Mutating a nanobody against a bacterial DUF1330 protein

The starting design is a 122-residue nanobody that sits against a helix and the neighboring strands and loops of a bacterial DUF1330 domain-containing protein. All structures and outcomes here are computed, with each effect resting on a prediction of the interface rather than a measurement.

Target: MPKGYIVAMYREVKDPKRLAAYAELAGQAIKEAGAKILVRGGRVKALESAVEERTVILEFPSFDAALEYFEGPSYQKALAALGEGAVVRELRAVEGVD

Starting nanobody: QVQLQESGGGLVQAGGSLRLSCAASGNILSDYAMGWYRQAPGKEREFVASIDSNGYAKYADSVKGRFTISRDNAKNTVYLQMNSLKPEDTAVYYCAVGFWVSPRQGNVWPYWGQGTQVTVSS

Folding the sequences together gives this model.
Amino acid sequence: MPKGYIVAMYREVKDPKRLAAYAELAGQAIKEAGAKILVRGGRVKALESAVEERTVILEFPSFDAALEYFEGPSYQKALAALGEGAVVRELRAVEGVD
Amino acid sequence: QVQLQESGGGLVQAGGSLRLSCAASGNILSDYAMGWYRQAPGKEREFVASIDSNGYAKYADSVKGRFTISRDNAKNTVYLQMNSLKPEDTAVYYCAVGFWVSPRQGNVWPYWGQGTQVTVSS
């Protein structure tokens, strides 16, 4: 069964305290989902046309597991703590190979 | 929540050395950066040094070559070794924990300690 991935790129952090509160709750949701943190805030180098920005990559047992995590009550609690306008980010779920 | 406690401040003669410590407790992210800022009376808080989770350090120009930042990830503790101290290093030194965002924004610092006084007499 192919793994599922959530990929986030942070354009801007407008409210660092709300991001920190979100990150704590999201960490709990990640653990509950059995997800693995592959990338969170490591060095970024723009190789072609990219923007160097904070990047997070999470691995899930499947694409559907990634969607269940995002829609689930634990993650939604984290999103409520983040609130609107605290960050500007791109967030997507993608299916891996195999 | 992250709580920060600085220690190691005090009075020292010019040319002397001090080592500051800051212990972080609570739910600490694996990718967090740790740093030191200082604030002299009547001045804005200014950057001193930072170190990321992989040990890459950055310094203000005014302290390069004299100060060394290091961290012990097992203890969630950051240190600032301050050598060749000058009277202009006199300030309250604050520990901070935060996250790198981008070259434009640098680190953002949601968590701060209470500060420790460093006084360098001439």

Numbering runs sequentially along each chain, without an antibody scheme. In CDR1, the binder's N27 hydrogen bonds to target E24, and D31 forms salt bridges with target R40 and R54. In CDR3, F99 and W100 pack against target R54, V101 pairs with that residue's backbone, and V108, P110 and Y111 cover the target helix around P16 and A20.

Is the interaction with the target likely to be reinforced by Q105D? No, it is likely undermined. The glutamine packs on target V13 and hydrogen bonds to its backbone. The shorter aspartate does neither and brings a negative charge near target E53, a plausible source of repulsion. The pose shifts, and the binder's W100 leaves target E53 and R54 for G41.

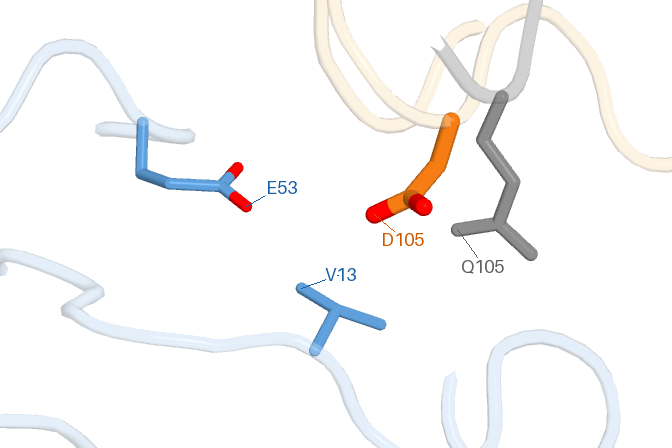
Q105D near target V13 and E53, with the old binder laid onto the new pose, the old side chain gray, the new one orange and target residues blue. Dashes in these pictures mark polar contacts in a single prediction; the discussion ignores those that don't recur across predictions.

Is the P103F variant predicted to be a stronger or weaker binder than the running best? Much weaker. The proline rests on target E52, and with phenylalanine the model cannot place the binder reliably. The loop may need proline's rigidity or lack room for the ring.

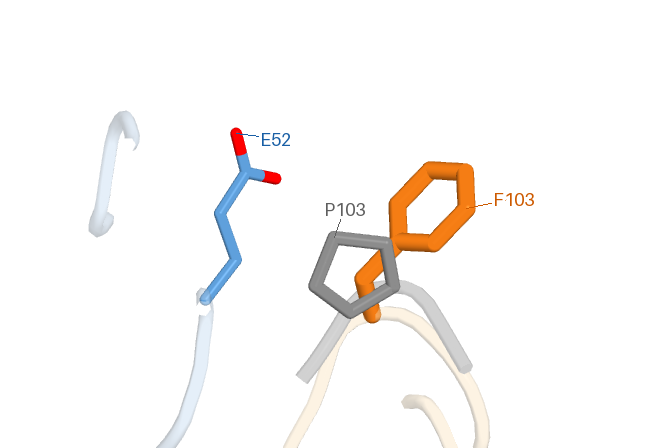
P103F beside target E52.

After V101I/P103V, how well does this binder bind? Probably far less well than before. V101 packs on target V13 and pairs with the R54 backbone, while P103 meets target E52. Both replacements look modest, yet no dependable pose emerges, and either could be responsible.

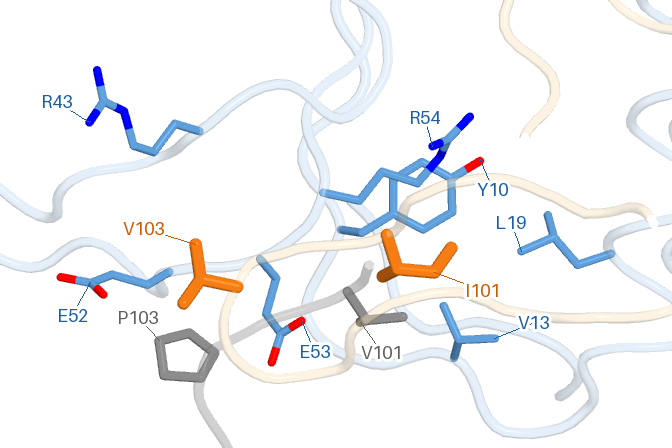
V101I/P103V among target Y10, V13, L19, R43, E52, E53 and R54.

Is the binder predicted to bind the target better with V101W? No, far worse, and its placement becomes uncertain. A backbone hydrogen bond holds the valine close to the target, so there may be no room for an indole beside target V13.

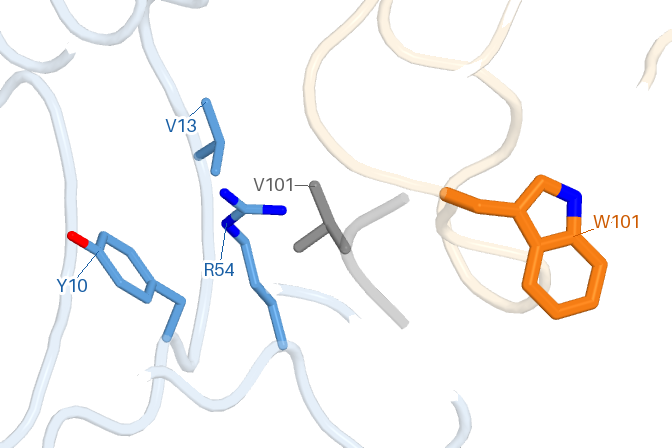
V101W laid onto the earlier pose, with target Y10, V13 and R54.

Following F99Y/Y111W, how does the binder compare with the running best? It is predicted to bind far worse. Both original rings lie on target A20, and F99 also touches target R54. The variant has no convincing pose. An added hydroxyl or a larger ring could disturb this close packing, but the two are not tested separately.

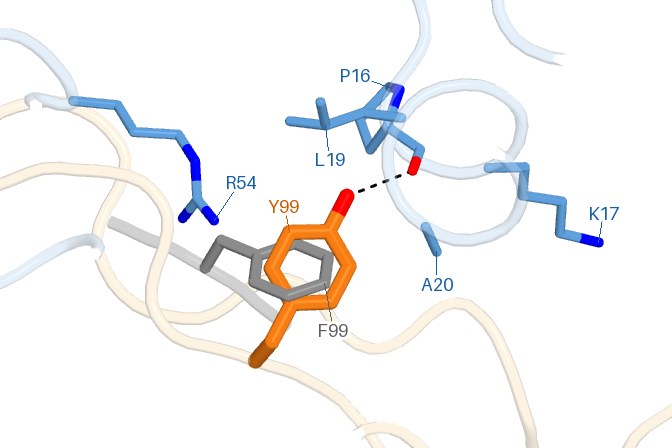
F99Y near target P16, K17, L19, A20 and R54.

Does P110A make this a weaker binder? No, the prediction is stronger, and P110A joins the running best. The proline touches target P16, K17 and A20, while the alanine touches only P16. Contacts alone do not explain the gain, though removing proline may let the end of CDR3 relax.

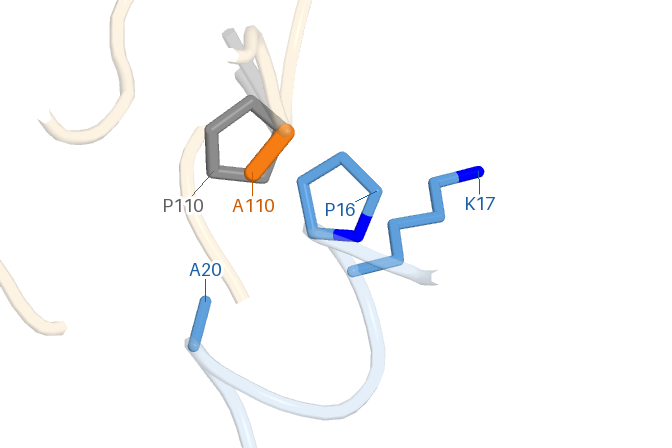
P110A against target P16, K17 and A20.

Is the interaction likely to be reinforced by N27H/S102R? No, it is likely badly undermined. The histidine still touches target E24 but lacks the asparagine's hydrogen bond, and the binder's Q1 loses its own bond to E24. The arginine trades serine's contact with target E53 for packing on target R11 and a bond to its backbone. Weaker anchoring at E24 or the meeting of two arginines could be the cost.

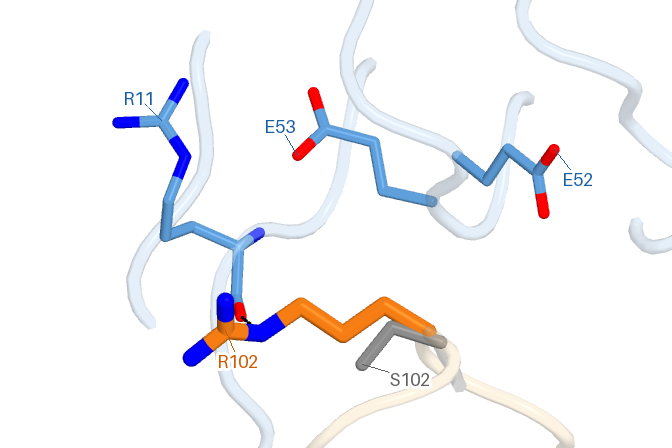
S102R with target R11, E52 and E53.

Is the S102G/A110V variant expected to be stronger or weaker than the running best? Much weaker. Glycine gives up the serine's contact with target E53, and valine only grazes target A20 where alanine sat on P16. The binder's V101 also loses its backbone pairing with target R54, which now bonds to W100. This suggests that CDR3 has slipped, through either mutation or both.

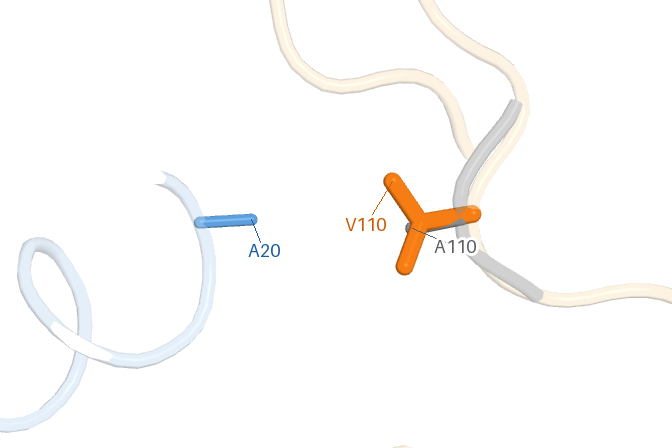
A110V near target A20, with the old binder laid onto the new pose.

After Y32F/S102H, how well does this binder bind? Probably about as well as before. The phenylalanine settles on target A20, which the tyrosine only brushed. The histidine keeps the contact with target E53 and bonds to the R11 backbone, while the binder's Q105 stops packing on target V13. The gains and losses may cancel, and neither mutation is kept.

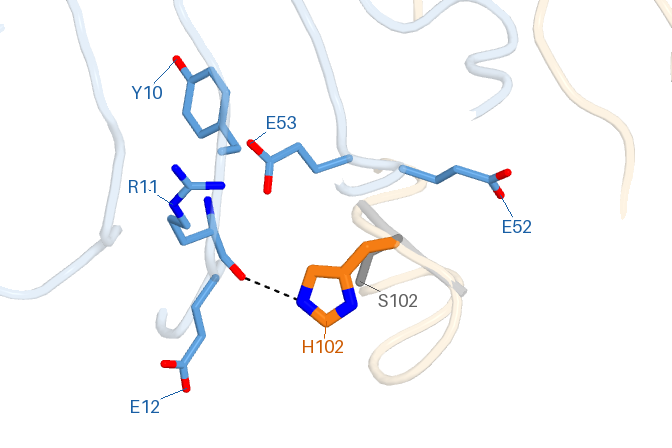
S102H among target Y10, R11, E12, E52 and E53.

Is the binder predicted to bind better with D31Y? Yes, better, and the mutation is carried forward. The aspartate's salt bridges to target R40 and R54 disappear, but the tyrosine packs on both A23 and R40. The binder's S53 also gains a hydrogen bond to the R40 backbone. Exposed salt bridges compete with water, so covering this patch may be worth more than matching its charge.

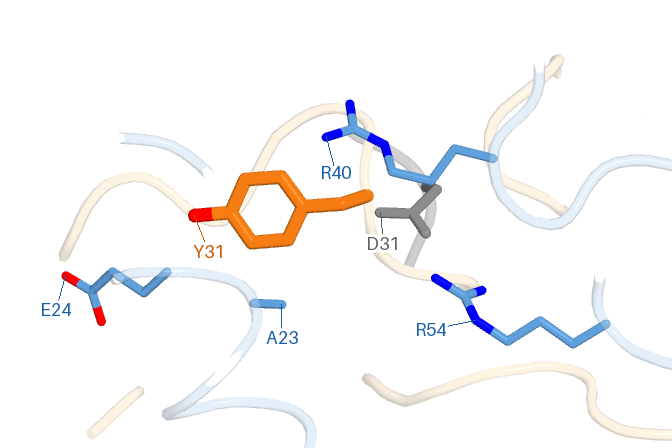
D31Y with target A23, E24, R40 and R54.

Following Y32S, how does the binder compare with the running best? It is predicted to bind comparably, so Y32 stays. The tyrosine now lies on target A20, whereas serine touches target G41 and hydrogen bonds to R54. The binder's Y31 moves from target R40 to A20, perhaps making up for the missing ring.

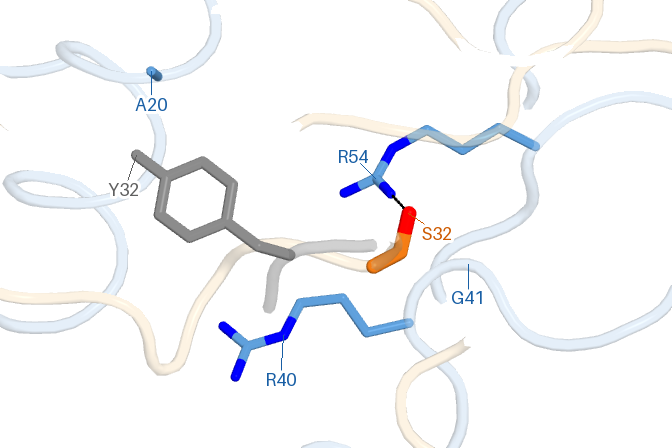
Y32S with target A20, R40, G41 and R54.

Does S30I/Y32F make this a weaker binder? No, just equivalent in the prediction, and the pair is set aside. The serine hardly reaches target R40, while the isoleucine bonds to it through its own backbone. Phenylalanine covers target A20 as tyrosine does, suggesting that the hydroxyl matters little in this design.

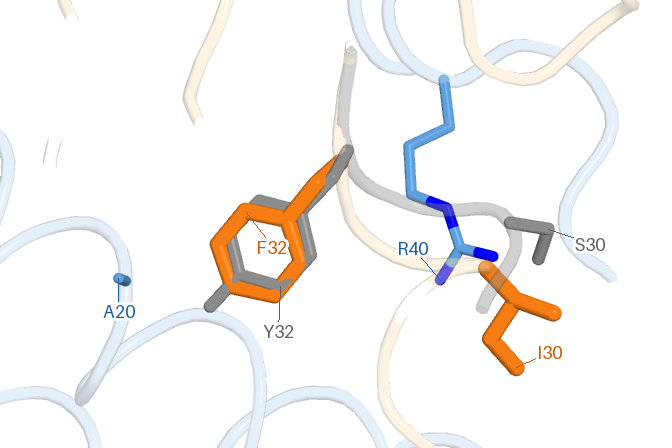
S30I/Y32F beside target A20 and R40.

Is the interaction likely to be reinforced by Y31K? No, it is likely severely undermined. The ring that covered target A23 and R40 is gone, and the model settles on no pose. Lysine would put a positive charge near target R40 and R54, so repulsion is a reasonable explanation.

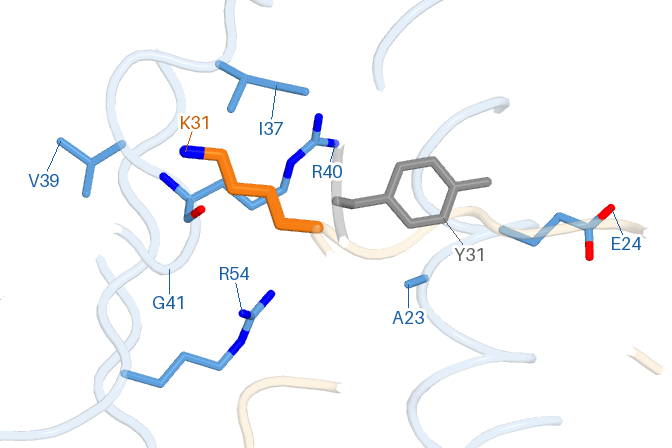
Y31K laid onto the earlier pose, with target A23, E24, I37, V39, R40, G41 and R54.

Is the Y31I/S102N variant predicted to be stronger or weaker than the running best? Stronger, and it becomes the new running best. Isoleucine keeps the packing on target A23 and R40 and adds E24, to which the binder's Y32 now hydrogen bonds. Where serine only skimmed target E52, asparagine packs on E53 and bonds to the R11 backbone. Arginine and histidine made that bond too in designs that did not improve, so it is no guarantee, and the credit here cannot be divided.

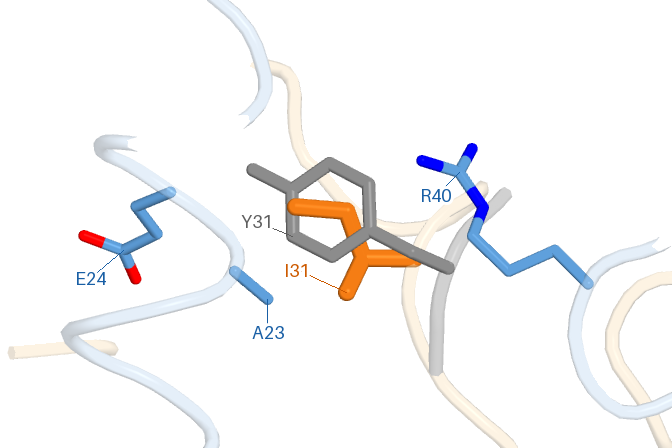
Y31I against target A23, E24 and R40.

After I28R, how well does this binder bind? Probably about as well as before, so I28 remains. The isoleucine is only in glancing contact with target E24, and the arginine forms no lasting contact despite the opposite charge nearby. The binder's N27 regains its hydrogen bond to E24 without an evident benefit.

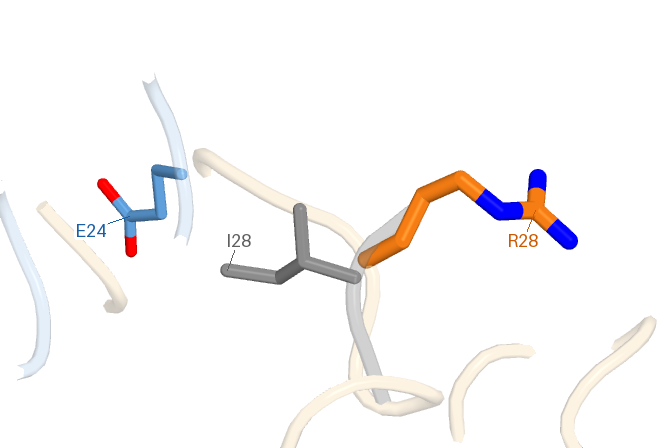
I28R near target E24.

Is the binder predicted to bind better with V101A? No, about the same, and valine is retained. Alanine loses the contact with target E12 but keeps both the packing on V13 and the backbone pairing with R54. The binder's R104 picks up a salt bridge to E12, which may compensate.

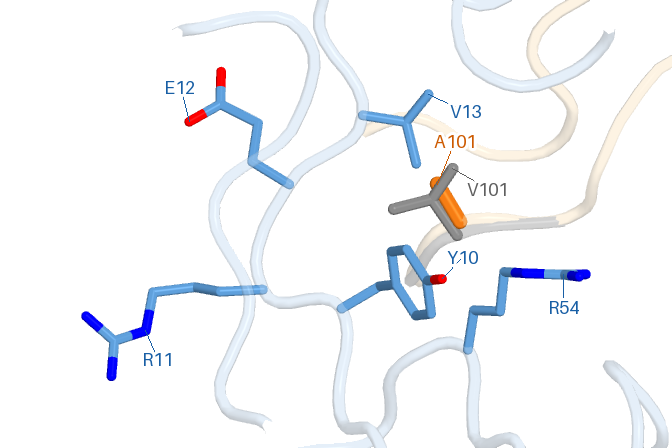
V101A with target Y10, R11, E12, V13 and R54.

Following V101Y, how does the binder compare with the running best? It is predicted to bind far worse. Valine fits against target E12 and V13 while pairing with R54, but tyrosine yields no trustworthy pose. With alanine tolerated and tryptophan also costly, size looks like the constraint.

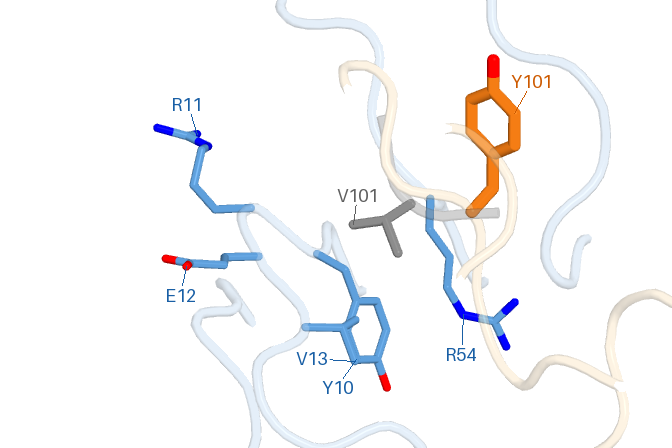
V101Y laid onto the earlier pose, with target Y10, R11, E12, V13 and R54.

The best design overall carries D31I/S102N/P110A, with position 31 reached by way of tyrosine. It is predicted to bind far better than the start, and its interface is modelled with confidence.

Final nanobody: QVQLQESGGGLVQAGGSLRLSCAASGNILSIYAMGWYRQAPGKEREFVASIDSNGYAKYADSVKGRFTISRDNAKNTVYLQMNSLKPEDTAVYYCAVGFWVNPRQGNVWAYWGQGTQVTVSS

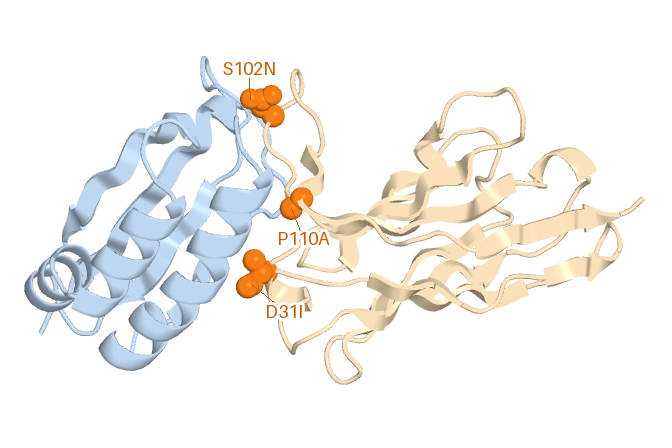
The whole final complex, with the target pale blue, the binder pale orange and the side chains that differ from the start as orange spheres.

Against this target, the predictions favor a CDR3 held close to the target's V13 and R54. That means a small residue, valine or alanine, at binder position 101, with F99 and W100 packed on target R54 and P103 on target E52. They favor glutamine at 105 to reach the target's V13 backbone, and alanine over proline at 110, where it joins V108 and Y111 along the helix. The best combination has asparagine at 102 and isoleucine at 31, where an uncharged side chain can cover target A23 and R40. Binder positions 28, 30 and 32 look more forgiving. The predictions argue against large rings at 101 or 103, lysine at 31 near the target's arginines, and aspartate at 105 near the target's E53.